Point mutations in a nanobody designed against a protein adenylyltransferase

Target, protein adenylyltransferase (possibly a single domain): MHPVIREKIPEIGRIAARHRVKRLGVFGSATGDRFDPASSDIDFVVEFEPMAPVEHARAYFGLAEDLARAFGREVDLVELSAVRNPFFRRSVEETCRDIYAVA

Starting nanobody (VHH): QVQLVESGGGLVQPGGSLRLSCAASGRGASRFRSFYMAWFRQAPGQGLEAVATIEPFTGDAYYADSVKGRFTISRDNSKNTLYLQMNSLRAEDTAVYYCAAGDVYYSGRQYWGQGTLVTVSS

Here is the predicted structure of the unmutated complex.
Amino acid sequence: MHPVIREKIPEIGRIAARHRVKRLGVFGSATGDRFDPASSDIDFVVEFEPMAPVEHARAYFGLAEDLARAFGREVDLVELSAVRNPFFRRSVEETCRDIYAVA
Amino acid sequence: QVQLVESGGGLVQPGGSLRLSCAASGRGASRFRSFYMAWFRQAPGQGLEAVATIEPFTGDAYYADSVKGRFTISRDNSKNTLYLQMNSLRAEDTAVYYCAAGDVYYSGRQYWGQGTLVTVSS
């Protein structure tokens, strides 16, 4: 995991808790040596606590905005339960590094 | 890669109706039917409120308690357009209304419109 992401783990934890996140991970280039802190997008995968659908919409879009602000760049936010492509789902699961989880 | 543009806002009297539209365009808009979409609003001095959401594919719609029975969210996939029908409008519905979309099955990218102002006043 790149140091730019590691240094922000405490802030990410506060953001995730605010949006009722159960688990948050990074995947793709953010987990490898090729991450460019100046230009790479950050790919997140999220699982939320159970919530009503309107609360879920607020949580999804609000989390994405808060993460983008924290990193100063666009972020991609994937919900693993929504991913239907089995090859993409497997790729995320194989590269994902958890950075926040509720015990 | 996707642009969202809201329209249909304006001044209306209490008890009146408005229909908001949110048109999606750009290369990624071909995946419109799979977008997770919602309407948000922000009243003066208030935080952002999620008003309504619509599930991709099934079209199942869900509403905040403050608008249930008065607002209807819908989408037309052939026109890449999301709608919000607002009936029985009240002064407290005055806000800037925003359309949001998430490409949740593919890129995870989110898109926002610039907003459209709705003013409910006599």
């Amino acid at each position: 995991m790149h140091p730019v992401i590691r240094e922000k783990i405490p802030e990410i934890g506060r953001i995730a808790a605010r949006h009722r996140v159960k688990r948050l991970g990074v995947f793709g280039s953010a987990t490898g040596d090729r991450f460019d802190p100046a230009s790479s997008d950050i790919d997140f995968v999220v699982e939320f606590e159970p919530m009503a659908p309107v609360e879920h919409a607020r949580a999804y879009f609000g989390l994405a905005e808060d993460l983008a602000r924290a990193f100063g760049r666009e972020v991609d936010l994937v919900e693993l339960s929504a991913v239907r492509n089995p090859f993409f789902r497997r790729s995320v699961e194989e590269t994902c590094r958890d950075i926040y989880a509720v015990a | 890669q996707v642009q969202l543009v809201e329209s249909g806002g304006g001044l209306v009297q209490p008890g009146g109706s408005l229909r908001l539209s949110c048109a999606a365009s750009g290369r990624g808009a071909s995946r419109f039917r799979s977008f997770y979409m919602a309407w948000f609003r922000q009243a003066p001095g208030q935080g952002l409120e999620a008003v309504a959401t619509i599930e991709p594919f099934t079209g199942d719609a869900y509403y905040a308690d403050s608008v249930k029975g008065r607002f209807t969210i819908s989408r037309d996939n052939s026109k890449n357009t999301l709608y919000l029908q607002m009936n029985s409008l009240r002064a407290e519905d005055t806000a800037v209304y925003y359309c949001a979309a998430g490409d949740v099955y593919y890129s995870g990218r989110q898109y926002w419109g610039q907003g459209t102002l709705v003013t409910v006043s006599s």

Residues are numbered sequentially along each chain, without an antibody numbering scheme. The target site comprises a helical face from Pro53 to Glu65, a strand from Val75 to Val78 beside an acidic cluster (Asp41, Glu74, Asp76), and a segment around Arg84. In the starting nanobody, Tyr36, Phe40, Ala100, Gln110 and Trp112 surround target Phe61, while CDR2 meets the Pro53 end of the helix and CDR3 follows the strand. Nothing here is measured in the laboratory: all structures and outcomes are computed. Each variant is compared with its parent, the best design up to that point.

1. Tyr105Phe leaves predicted affinity about the same. With or without its hydroxyl, this CDR3 ring rests on target Ala82 and Arg84, although binder Val104 loses contact with Ala82 in the variant. The hydroxyl appears to contribute little, and the parent is kept.

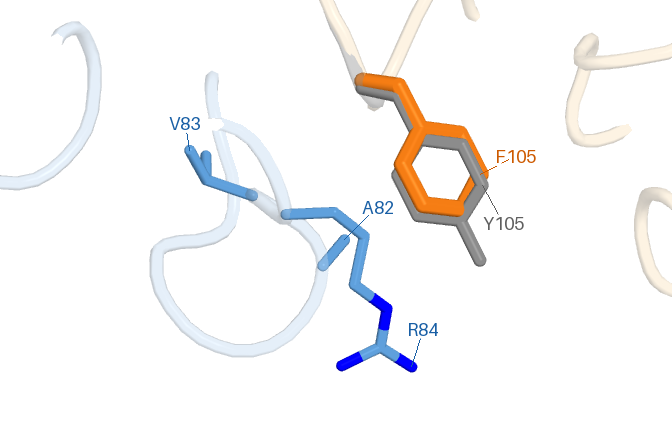
Tyr105Phe beside target Ala82, Val83 and Arg84, with the old side chain gray, the new one orange and target residues blue. Here and below, any dashes link polar atoms that lie close in one sampled model; the discussion ignores those that don't recur across predictions.

2. Ala101Arg sharply decreases predicted affinity. The CDR3 alanine only grazes target Phe61, and the arginine variant cannot be placed reliably on the target, so its contacts are unknown. A long, charged side chain may be hard to accommodate so near this aromatic surface. Ala101 stays.

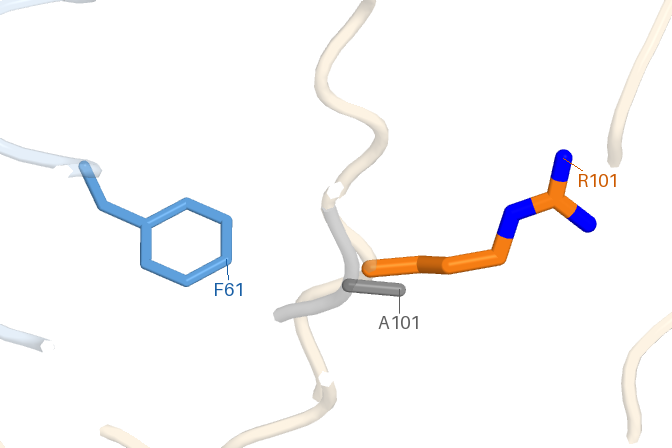
Ala101Arg shown with target Phe61.

3. Tyr62Lys underperforms in silico by a wide margin. Lysine preserves the contact of this CDR2 position with target Pro53, but binder Thr53 separates from Pro53 and Val54, and binder Ala50 from target Arg58. The flat tyrosine ring may seat this side of the nanobody on the helix in a way that a flexible, charged chain cannot. The mutation is dropped.

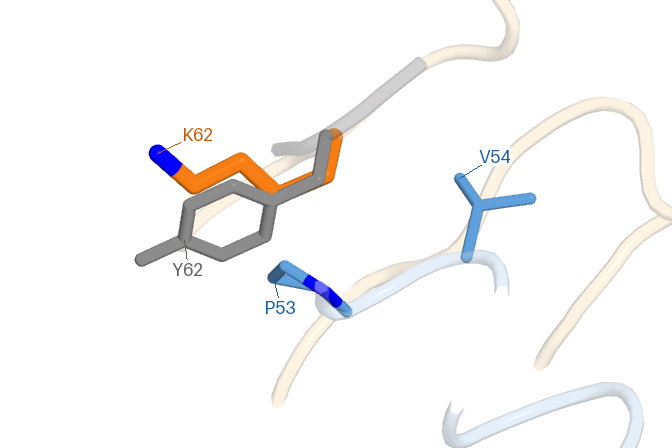
Tyr62Lys next to target Pro53 and Val54.

4. With Arg109Tyr, predicted affinity falls steeply. In the parent, this CDR3 arginine forms salt bridges with target Asp41, Glu74 and Asp76, whereas the variant yields no trustworthy model of the complex. The likely cause is that neutral tyrosine cannot balance the clustered carboxylates. Arg109 is retained.

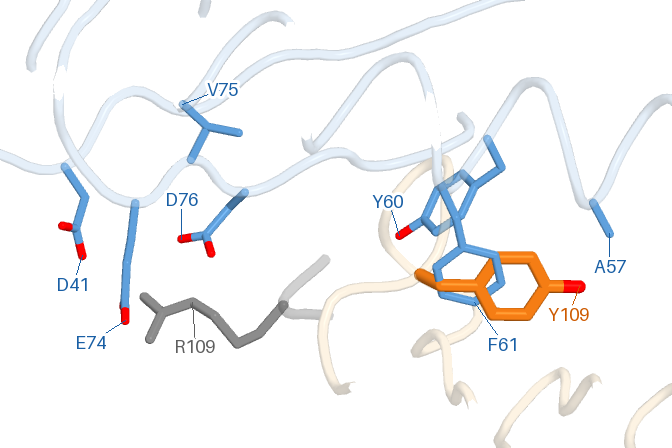
Arg109Tyr laid onto the parent's pose, with target residues including Asp41, Glu74 and Asp76.

5. Gly102Ala increases predicted affinity. Glycine at this CDR3 position scarcely reaches target Tyr60 and Phe61, but alanine packs against both. The added methyl probably fills a hydrophobic gap and may also stiffen the loop. This seems to outweigh the contacts lost, those of binder Tyr36 and Val104 with target Tyr60 and of Val104 with target Ala82. The variant becomes the parent.

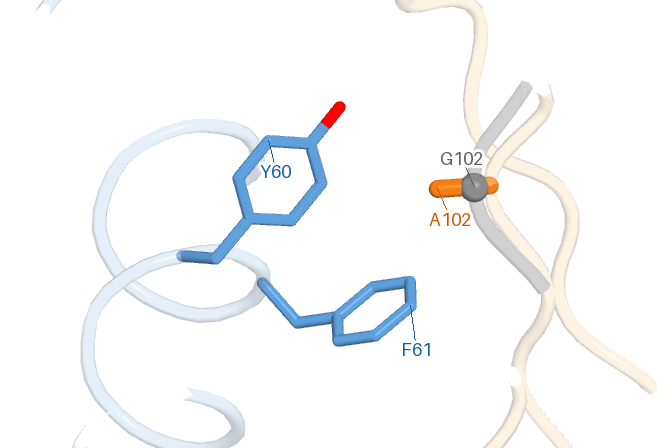
Gly102Ala beside target Tyr60 and Phe61.

6. Tyr62Leu causes a large decrease in predicted affinity. Tyrosine lies against target Pro53, while the leucine variant's placement is too uncertain for contacts to be assigned. Hydrophobicity alone appears insufficient here, perhaps because a branched side chain matches the proline less well than a flat ring does. The parent is unchanged.

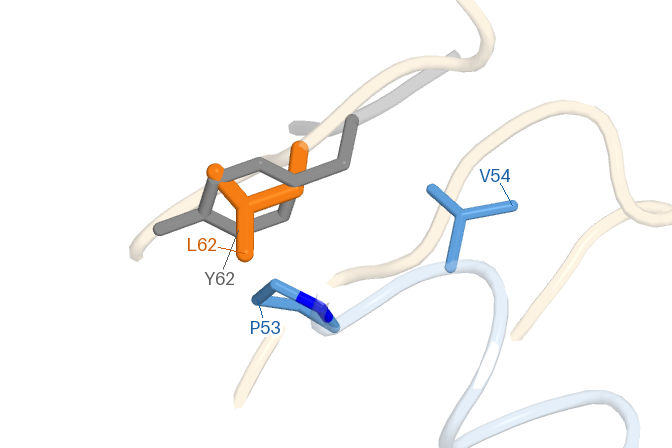
Tyr62Leu shown with target Pro53 and Val54.

7. Tyr62Thr strongly underperforms the parent in silico. Threonine still touches target Pro53 and adds Val54, but binder Thr53 loses its own contact with Pro53. Together with the lysine and leucine results, this suggests that the shape of tyrosine matters more than simply reaching the helix. Tyr62 is kept.

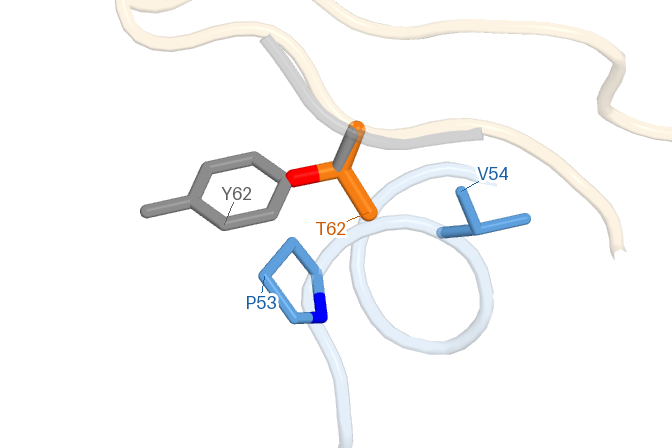
Tyr62Thr near target Pro53 and Val54.

8. Ala102Ile greatly decreases predicted affinity. Like alanine, isoleucine contacts target Tyr60 and Phe61, but the surroundings rearrange. Tyr60 loses its hydrogen bond to the backbone of binder Gly108 and its packing with binder Gln110, and binder Thr53 leaves target Val54. New contacts from binder Tyr36, Phe57 and Tyr105 to target Tyr60, Arg84 and Asn85, respectively, do not compensate. The space seems to fit a methyl group but little more, and Ala102 remains.

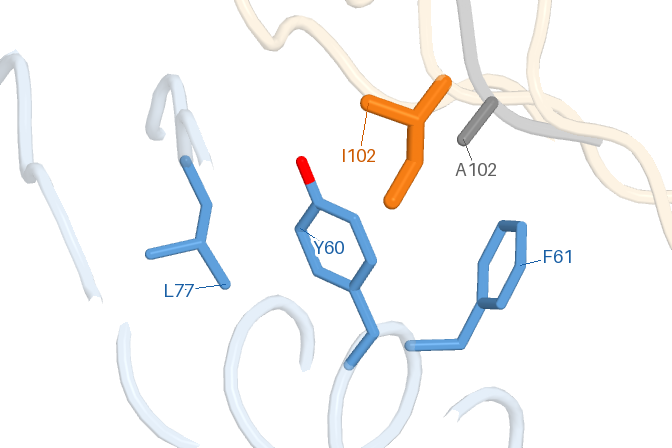
Ala102Ile with target Tyr60, Phe61 and Leu77.

9. Tyr105Asp outperforms the parent in silico. Where tyrosine lies on target Ala82 and Arg84, aspartate sits against Arg84 and Asn85 and hydrogen-bonds to the backbone of both. Binder Tyr36 and Val104 regain contact with target Tyr60 and Ala82, respectively, and binder Phe57 now meets Arg84. A short carboxylate is well suited to accepting hydrogen bonds from a loop's backbone amides, which plausibly explains the gain. Asp105 is carried forward with Ala102.

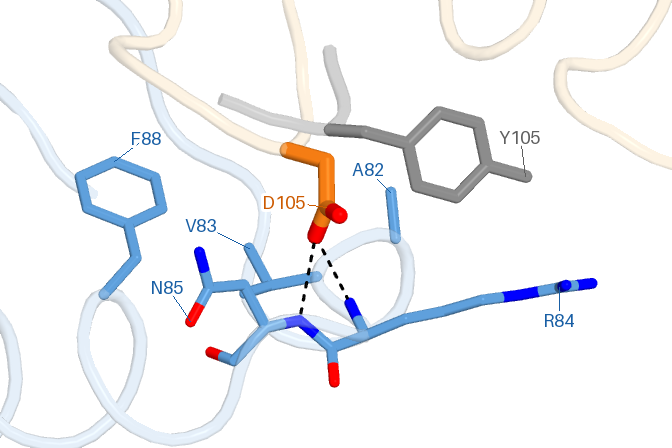
Tyr105Asp beside target Ala82, Val83, Arg84, Asn85 and Phe88.

10. Phe57Tyr has no clear effect on predicted affinity. Either ring at this CDR2 position leans on target Arg84, and the added hydroxyl finds no new partner on the target. The parent keeps phenylalanine.

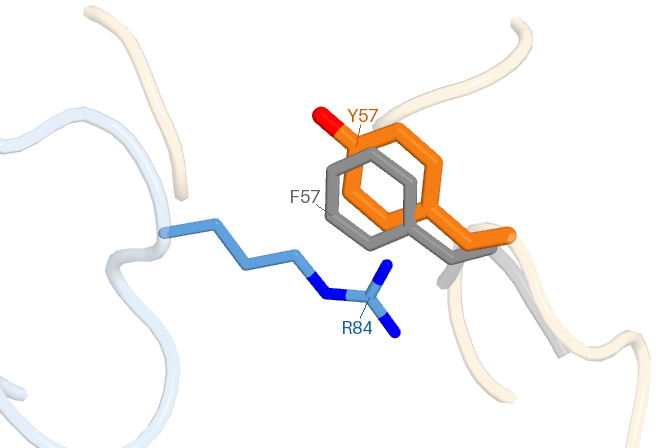
Phe57Tyr next to target Arg84.

11. Tyr36Leu performs about as well as the parent in silico. The CDR1 tyrosine contacts target His56, Ala57, Tyr60 and Phe61, with hydrogen bonds to His56 and the Ala57 backbone. Leucine retains only the packing against Tyr60 and Phe61, while binder Thr53 picks up Ala57. Hydrophobic cover of the two rings may therefore be this position's main contribution. The mutation is not adopted.

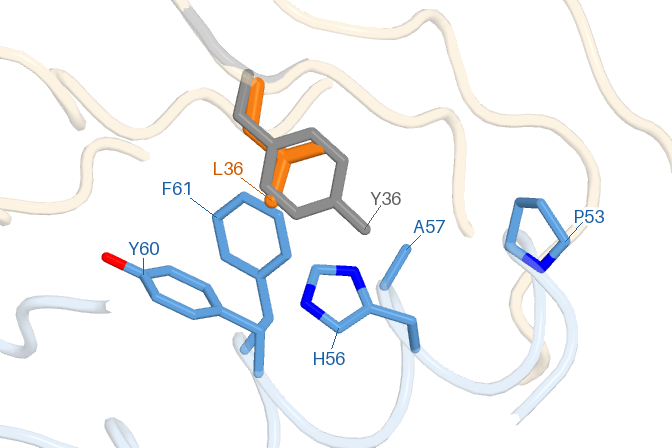
Tyr36Leu among target Pro53, His56, Ala57, Tyr60 and Phe61.

12. With Tyr106Phe, predicted affinity is essentially unchanged. Both side chains at this CDR3 position make only glancing contact with target Phe88, and the hydroxyl seems dispensable. The parent stands.

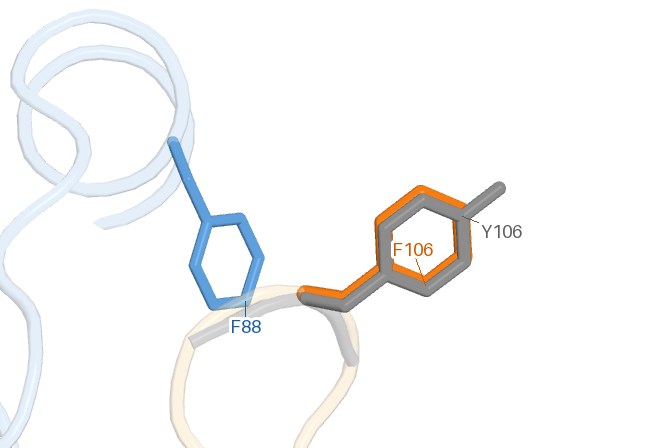
Tyr106Phe shown with target Phe88.

13. Tyr106Gly decreases predicted affinity. Tyrosine merely brushes target Phe88, and glycine is similarly marginal against Val78 and Phe88, so direct contacts explain little. Elsewhere, packing is lost between binder Asp105 and target Asn85, and between binder Gln110 and target Tyr60. An aromatic residue may support a CDR3 shape that glycine loosens. Tyr106 stays.

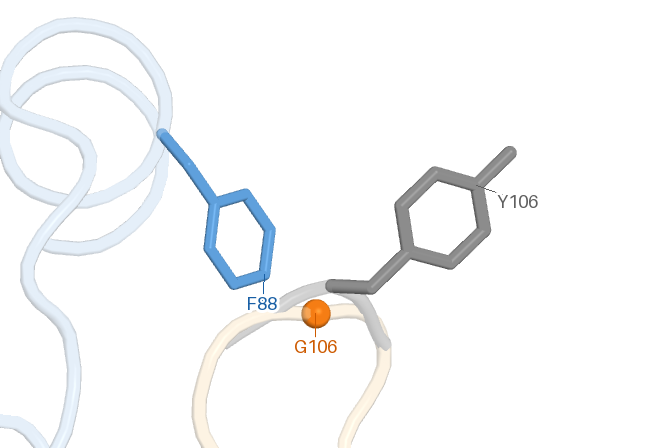
Tyr106Gly near target Phe88.

14. Thr58Arg is roughly neutral in silico. This CDR2 threonine lies at the fringe of the interface, just reaching target Arg84, and arginine makes no consistent contact with the target. The longer side chain probably points into solvent. Threonine is retained.

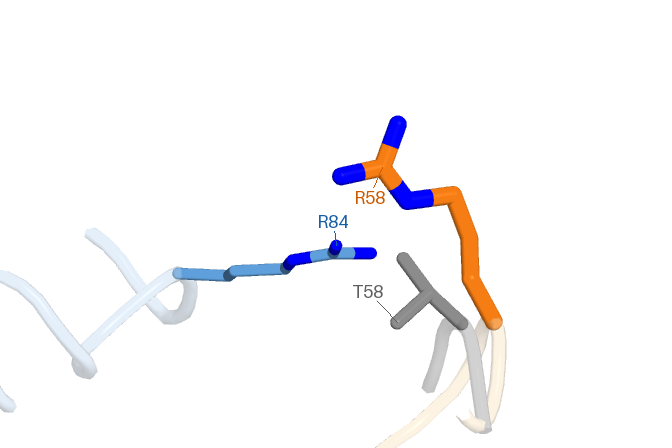
Thr58Arg shown with target Arg84.

15. Phe57Leu makes little difference to predicted affinity. Leucine takes over the ring's contact with target Arg84, suggesting that a sizeable nonpolar surface suffices, whether aromatic or not. The parent is kept.

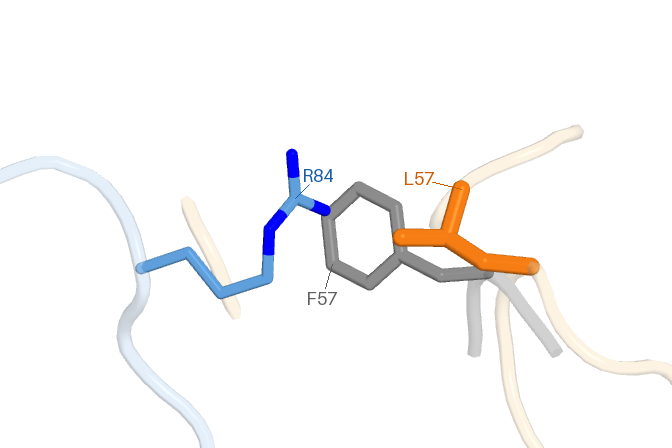
Phe57Leu beside target Arg84.

16. Gly108Asn underperforms in silico. The backbone of this CDR3 glycine hydrogen-bonds to target Tyr60 and to the Leu77 backbone. Asparagine keeps the Leu77 bond and adds packing against Leu77 and Val78, but gives up the Tyr60 bond. Binder Asp105, Arg109 and Gln110 also lose packing with target Asn85, Asp76 and Tyr60, respectively. The added side chain probably shifts the loop where it runs close to the strand, and Gly108 is retained.

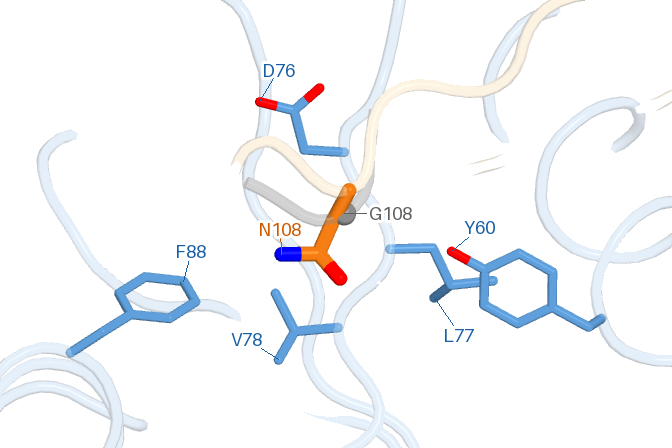
Gly108Asn with target Tyr60, Asp76, Leu77, Val78 and Phe88.

The best design overall is Gly102Ala + Tyr105Asp. It far outperforms the starting nanobody in silico, and its interface is modelled with confidence.

Final nanobody: QVQLVESGGGLVQPGGSLRLSCAASGRGASRFRSFYMAWFRQAPGQGLEAVATIEPFTGDAYYADSVKGRFTISRDNSKNTLYLQMNSLRAEDTAVYYCAAADVDYSGRQYWGQGTLVTVSS

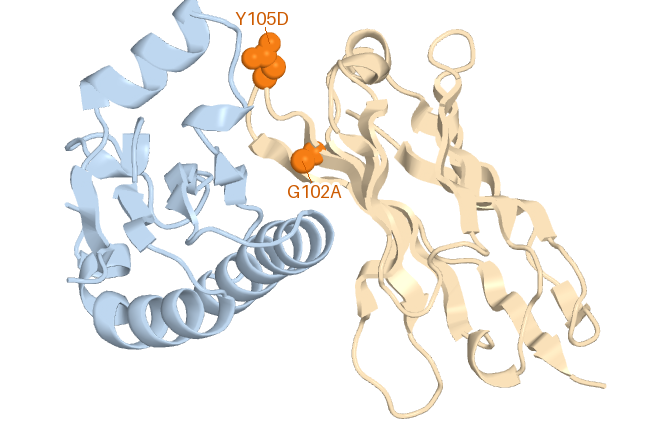
The final complex, with the target pale blue, the nanobody pale orange and the side chains of Gly102Ala + Tyr105Asp as orange spheres.

Against this target, the predictions favor a binder that closely covers target Tyr60 and Phe61, as binder Tyr36, Phe40, Ala100, Ala102, Gln110 and Trp112 together do. Of these, only positions 36 and 102 are varied here: the first accepts tyrosine or leucine, and the second prefers alanine to both glycine and isoleucine. Around this core, the favored binder residues are Arg109 for the acidic cluster, Asp105 for the backbone of target Arg84 and Asn85, Gly108 along the strand, and Tyr62 against target Pro53. Binder position 106 does better with an aromatic ring than with glycine, whereas positions 57 and 58 tolerate the substitutions tried. The predictions argue against arginine at 101, bulk at 102, asparagine at 108, loss of the charge at 109 and non-aromatic replacements at 62.